The target was the sulfur carrier protein ThiS from Eubacteriales.

Target sequence: MNIVLNGKELILAEGMSIENLIEQRGLRPDTIIVEHNLQVVKRERWSSILLKENDQLEILRFVGGG

Starting nanobody, numbered sequentially along the chain: EVQLVESGGGLVQPGGSLTLSCAASGSISSFKVIAWYRQAPGKKRELVAGILRSDYPFYMDSVKGRFTISRDNAKNSVYLQMNSLRAEDTAVYYCAAGTGSSEDIEELWDYWGQGTLVTVSS

Folding the sequences together gives this model.
Amino acid sequence: MNIVLNGKELILAEGMSIENLIEQRGLRPDTIIVEHNLQVVKRERWSSILLKENDQLEILRFVGGG
Amino acid sequence: EVQLVESGGGLVQPGGSLTLSCAASGSISSFKVIAWYRQAPGKKRELVAGILRSDYPFYMDSVKGRFTISRDNAKNSVYLQMNSLRAEDTAVYYCAAGTGSSEDIEELWDYWGQGTLVTVSS
Repeated sequence: MNIVLNGKELILAEGMSIENLIEQRGLRPDTIIVEHNLQVVKRERWSSILLKENDQLEILRFVGGG
Repeated sequence: EVQLVESGGGLVQPGGSLTLSCAASGSISSFKVIAWYRQAPGKKRELVAGILRSDYPFYMDSVKGRFTISRDNAKNSVYLQMNSLRAEDTAVYYCAAGTGSSEDIEELWDYWGQGTLVTVSS
């Protein structure tokens, strides 16, 4: 499936959750904010949200940034 | 091109309050993030607070509970309400807006204001 992550297209395996994506990218959960289709989603919901075709995902890291 | 102009800075006593404004010359509804940074003399510029396109606010730990960020899309403006001010809050405060694609917030910023000085002194 194809999603948009931080304004760029990304091809993912079917059935991936937001949590799976965050783990795959090696991001520390306590350092990021996740916005899914213009709604912030908290860490406790990430495993229950399956990504869909054309989902808009914004991930911002603001701790330890360069 | 969008221009950002900060206002509302000034001299205030410890424990006091100020409201900073960031006025944009164009629409702010499409920016991914609008944020406030500050820079104290001799220090690096640091993130203070920001607001996402969804209107979700976020704050650095040093200001959480004392500062509130908000925005008014009709006025193309973002506000920083600063309460319980301390000497360590003395800095030039900058508004920044971005549409960048990086996950690193420090790499998002397309536009910066010129800054407004806040001095907290007795």

All structures and binding effects described here were predicted computationally, and none was measured in an experiment.

The first mutant, E103L in CDR3, was a better predicted binder than the starting nanobody. Glu103 had formed salt bridges with target Arg25 and Arg61. Leucine gave these up and settled against target Asn6, Leu27 and Ile59, keeping the backbone hydrogen bond to Arg61, while binder Leu47 gained contact with target Phe62. This partly nonpolar patch appeared to reward packing more than charge pairing. The mutant became the parent sequence.

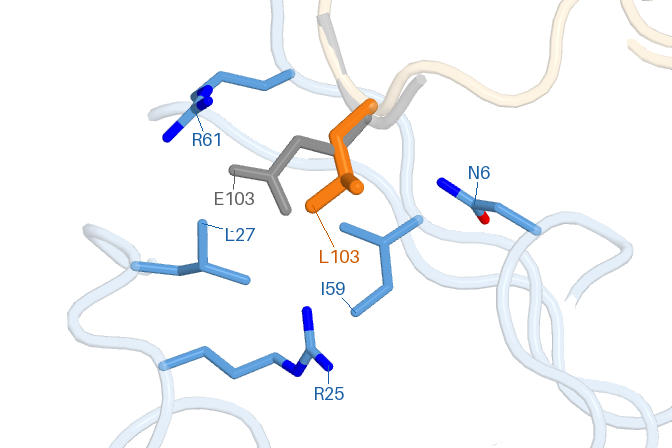
E103L near target Asn6, Arg25, Leu27, Ile59 and Arg61, with the old side chain gray, the new one orange and target residues blue. The close-ups each come from a single predicted structure, whose polar contacts are dashed; the text counts only contacts that most of the models share.

S101G, also in CDR3, left predicted binding about the same. Ser101 had only grazed target Asn6 and Lys8, and glycine still brushed Asn6, so the hydroxyl seemed dispensable. Elsewhere, binder Lys32 gained a hydrogen bond to the backbone of target Ile59, and binder Leu103 lost its contact with Asn6. The parent sequence was kept.

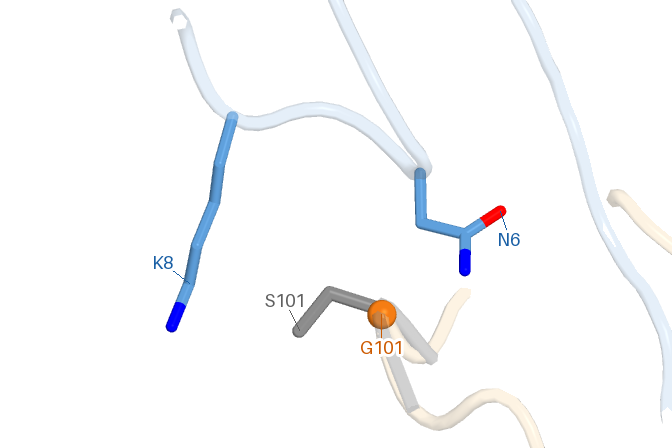
S101G beside target Asn6 and Lys8.

With R53W in CDR2, the modelled interface deteriorated. Arg53 had rested against target Leu38. The mutant could not be placed reliably on the target, so its contacts were unknown, but a rigid indole may have fitted poorly where a flexible, charged chain had been. Arg53 was retained.

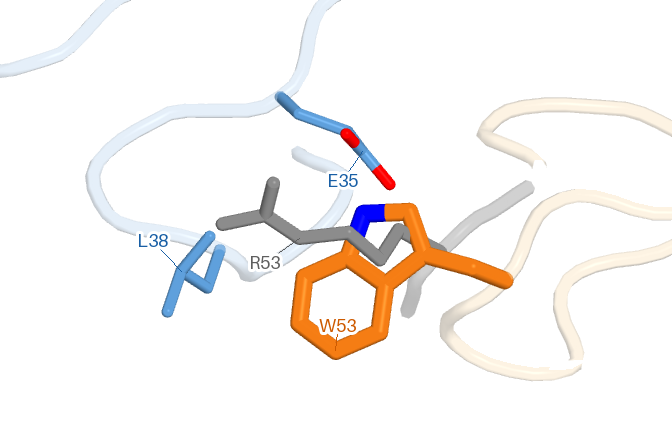
R53W with target Glu35 and Leu38.

The CDR3 mutation D104Q was disfavored by the calculation. Asp104 had formed a salt bridge with target Arg61, which a neutral amide cannot reproduce. No dependable complex emerged for the mutant, leaving the lost charge pair as the likely explanation. The mutation was dropped.

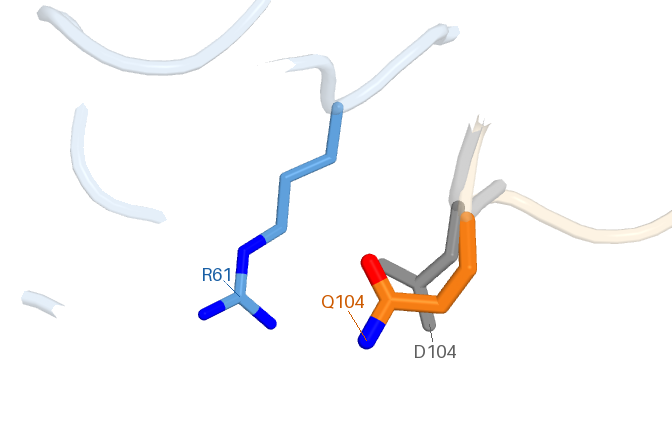
D104Q next to target Arg61.

Y56L, in CDR2, was predicted to bind worse than the parent sequence and was set aside. Tyr56 had lain against target Val40. Leucine is also hydrophobic, but perhaps lacked the reach and flat face of the ring; the mutant's placement was too uncertain to check this.

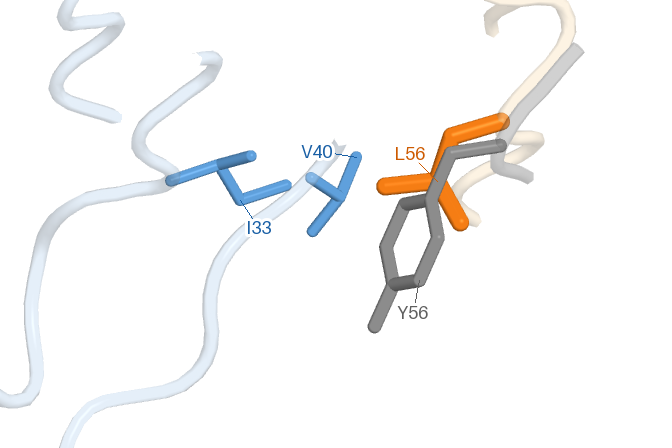
Y56L with target Ile33 and Val40.

Combining S102I and D104K in CDR3 gave a far poorer predicted binder. Ser102 had only skimmed target Asn6, whereas Asp104 had paired with target Arg61. A lysine there would face a like charge, a plausible reason for a larger loss than with D104Q. However, the binding arrangement was unresolved and the isoleucine's share could not be separated. Neither mutation was kept.

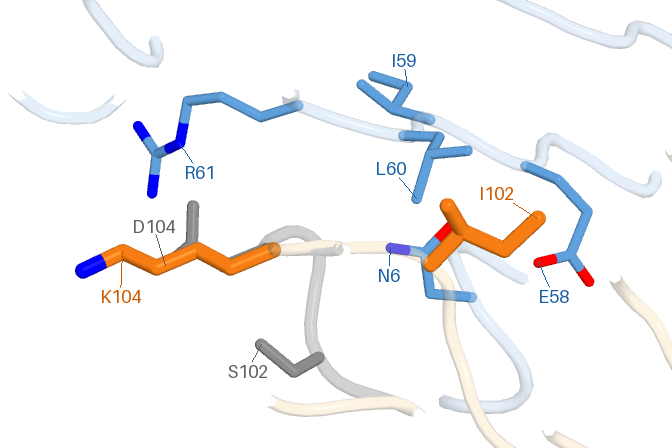
S102I and D104K laid onto the parent's pose, with target Asn6, Glu58, Ile59, Leu60 and Arg61.

F58G in CDR2 together with L103I in CDR3 was predicted to be damaging. Binder Phe58 had covered target Ile33, Leu60 and Phe62, and Leu103 had contacted target Asn6, Leu27 and Ile59. Glycine removed the ring from a hydrophobic patch, while isoleucine moved a branch closer to the backbone that bonded to target Arg61. Either could have been responsible, and there was no trustworthy structure to consult. The parent sequence stood.

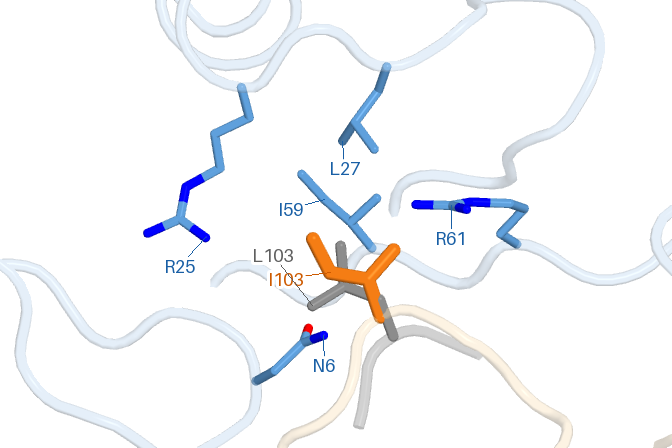
L103I among target Asn6, Arg25, Leu27, Ile59 and Arg61.

The modelled interface deteriorated sharply with L108Q in CDR3. Leu108 had leaned on target Leu60. Although the mutant's position remained uncertain, a polar amide would be expected to make a poor partner for that hydrocarbon side chain. Leucine stayed.

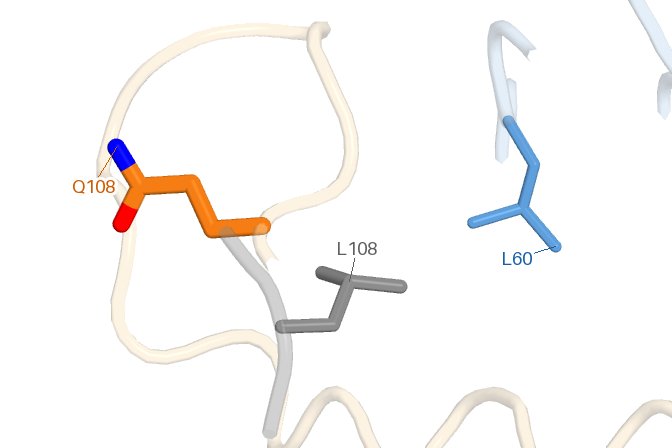
L108Q beside target Leu60.

The CDR2 pair L52N and F58Y was strongly disfavored and was discarded. Leu52 had packed against target Glu35, and binder Phe58 against target Ile33, Leu60 and Phe62. Both mutations added polar groups, which are costly to bury without hydrogen-bond partners. That may have explained the loss, but the model found no convincing arrangement and neither mutation was tested alone.

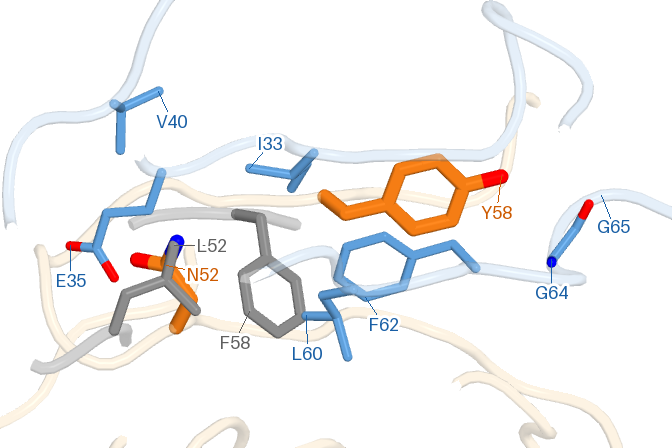
L52N and F58Y with target residues including Ile33, Glu35, Leu60 and Phe62.

K32R in CDR1 with S101R in CDR3 improved the modelled interface. Arg32 preserved the lysine's salt bridge with target Glu58 and added hydrogen bonds to target Asn6 and the backbone of Ile59. Arg101 reached target Asn6 and Gly7 and also paired with Glu58. Binder Leu103 traded packing on target Asn6 for Arg61, and binder Ser54 lost its backbone hydrogen bond to target Glu35. Arginine's reach and broad hydrogen-bonding group seemed to suit this polar area, though the pair did not reveal which mutation mattered. Both entered the parent sequence.

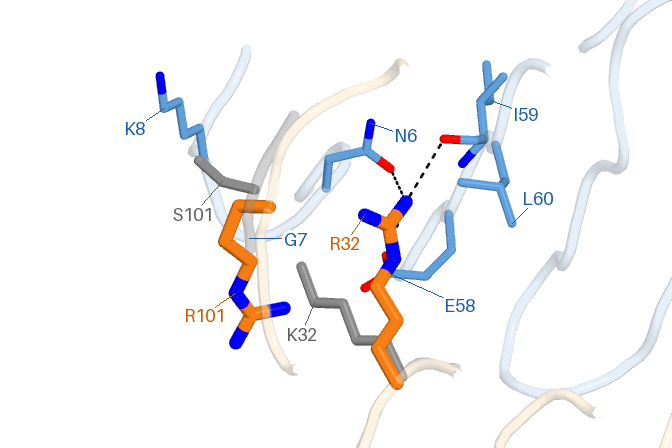
K32R and S101R with target residues including Asn6, Gly7, Glu58 and Ile59.

R101N was predicted to be tolerated, with no clear gain or loss. Asparagine gave up the salt bridge with target Glu58 and the packing on Asn6 and Gly7, keeping only a faint touch on Asn6. Those contacts therefore seemed to add little, pointing indirectly to K32R as the main source of the preceding gain. Arg101 remained in the parent sequence.

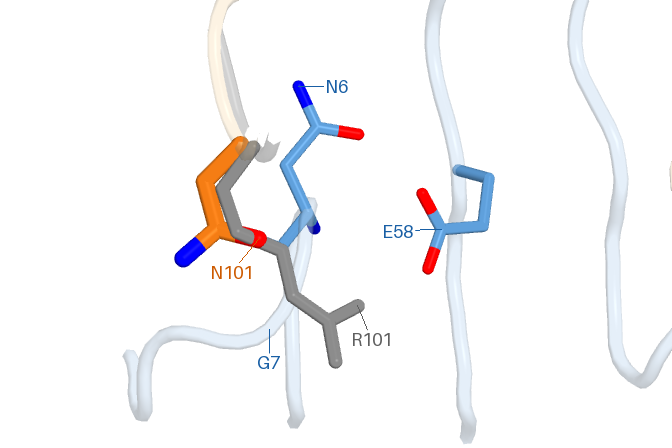
R101N near target Asn6, Gly7 and Glu58.

The L108F mutant was predicted to bind far worse and was not carried forward. It replaced the leucine lying against target Leu60 with a larger ring, and no reliable complex was obtained. Taken with L108Q, this suggested that the position needed a particular size and shape as well as hydrophobicity.

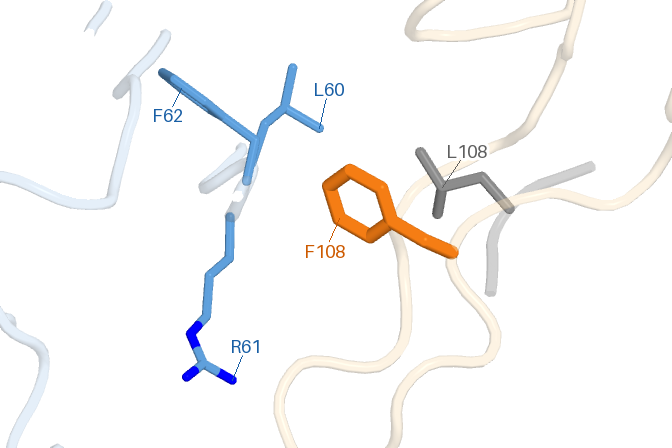
L108F with target Leu60, Arg61 and Phe62.

S102E in CDR3 was strongly favored by the calculation and joined the parent sequence. Serine had made only glancing contact with target Asn6 and Ile59, and glutamate merely added a similar touch on Leu60. Binder Arg101 gained a backbone hydrogen bond to Asn6. Meanwhile, binder Arg32 and Ser54 lost their hydrogen bonds to target Asn6 and Glu35, respectively, and binder Leu103 lost contact with target Leu27. These contacts did not explain so large a gain.

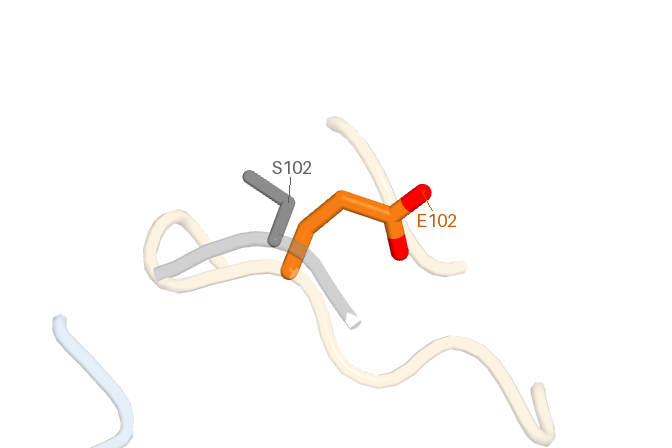
S102E, with no target residue close enough to be drawn.

S54I in CDR2 plus L108V in CDR3 produced a much poorer predicted binder. Ser54 had lightly touched target Glu35 and Val40, and isoleucine packed more fully against Glu35. Leu108, by now only just reaching target Leu60, became a valine that grazed Arg61 instead. Earlier losses at position 108 cast suspicion on the shorter valine, but this mutant alone could not settle the matter. The pair was rejected.

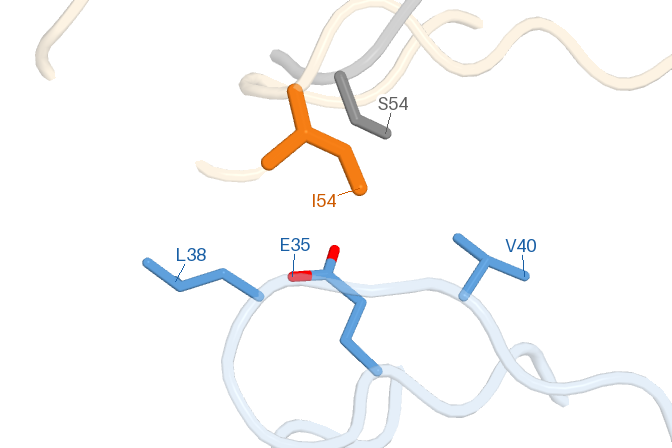
S54I in the double mutant, with target Glu35, Leu38 and Val40.

On its own, S54I made no appreciable difference to predicted binding, and the parent sequence was unchanged. Isoleucine again lay against target Glu35, evidently without net benefit. This implicated L108V in the previous loss, although the slight contact made by Leu108 did not account for such sensitivity; it may also have supported the shape of CDR3.

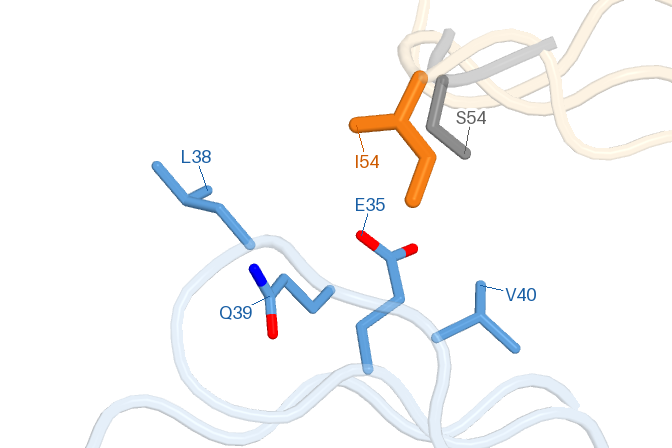
S54I with target Glu35, Leu38, Gln39 and Val40.

D104I was predicted to be severely damaging. The salt bridge to target Arg61 gave way to a marginal contact from isoleucine. Every mutant lacking Asp104 had fared worse, whether the replacement was polar, positive or hydrophobic, which supported a need for negative charge there. Aspartate was retained.

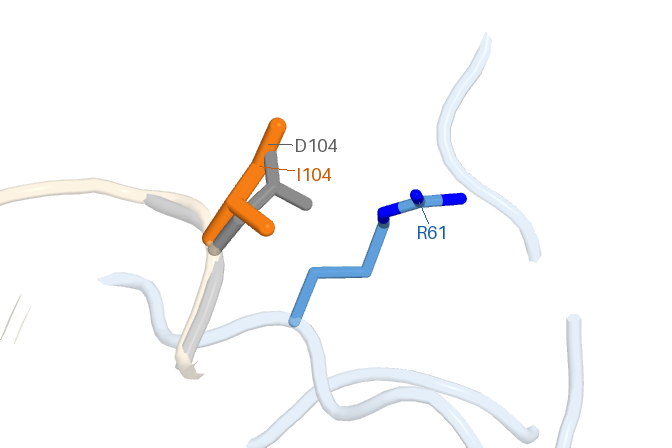
D104I beside target Arg61.

The calculation disfavored I105V in CDR3. Valine preserved the backbone hydrogen bond with target Arg61 and the contacts with Leu60 and Phe62, but no longer packed against Arg61. The extra carbon of isoleucine apparently filled useful space along this target strand, and Ile105 stayed.

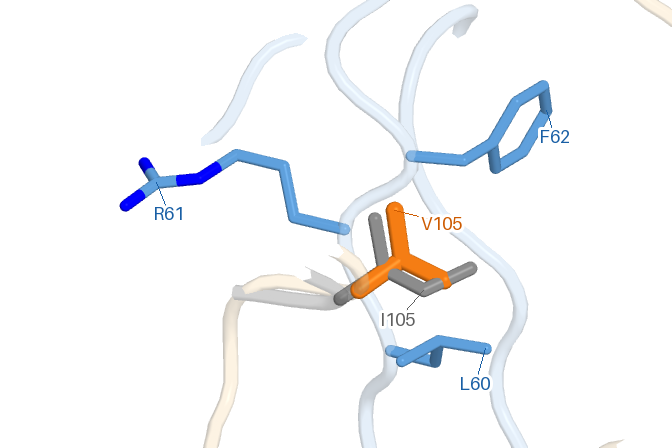
I105V with target Leu60, Arg61 and Phe62.

S54I combined with the CDR3 mutation W109M was predicted to be advantageous. Ile54 once more rested on target Glu35, while neither tryptophan nor methionine at position 109 made lasting contact with the target. Since S54I alone had been neutral, the gain seemed to depend on W109M, either by itself or with Ile54, for reasons the contacts did not show. Both mutations were kept.

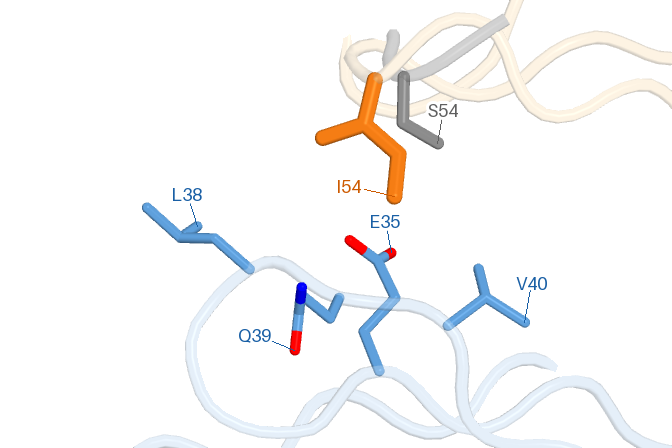
S54I in the mutant also carrying W109M, with target Glu35, Leu38, Gln39 and Val40.

The best design overall carried K32R, S54I, S101R, S102E, E103L and W109M. It was a far better predicted binder than the starting nanobody, and its interface was modelled with confidence.

Final sequence: EVQLVESGGGLVQPGGSLTLSCAASGSISSFRVIAWYRQAPGKKRELVAGILRIDYPFYMDSVKGRFTISRDNAKNSVYLQMNSLRAEDTAVYYCAAGTGRELDIEELMDYWGQGTLVTVSS

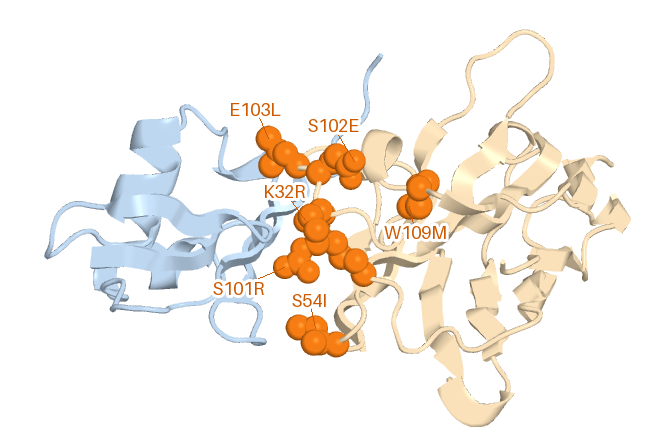
The whole final complex, with the target pale blue, the binder pale orange and side chains that differ from the start as orange spheres.

Overall, the predictions favored a binder whose CDR3 ran along the target strand from Glu58 to Arg61, with backbone hydrogen bonds from binder positions 103 and 105 to Arg61. The preferred side chains were leucine at 103 against target Ile59, negatively charged aspartate at 104 facing Arg61, and isoleucine at 105 over Leu60 and Phe62. Arginine at binder position 32 appeared well suited to target Glu58 and the Ile59 backbone. The modelled interface also relied on nonpolar packing: binder Phe58 on target Ile33, Leu60 and Phe62, binder Tyr56 on target Ile33 and Val40, and binder Leu52 on target Glu35. From the framework, Leu47 and Lys44 met target Phe62 and Gly66, respectively.

The calculation also favored binder Glu102, Leu108 and, alongside Ile54, Met109, despite little or no direct contact from 102, 108 or 109. Positions 54 and 101 tolerated the alternatives tried. The predictions argued against removing or reversing the charge at 104, shortening Ile105, making Leu108 polar, larger or smaller, putting tryptophan at 53, or losing the ring at 56. On the weaker evidence of double mutants, they also argued against stripping the ring from binder position 58 or adding polarity at 52 and 58.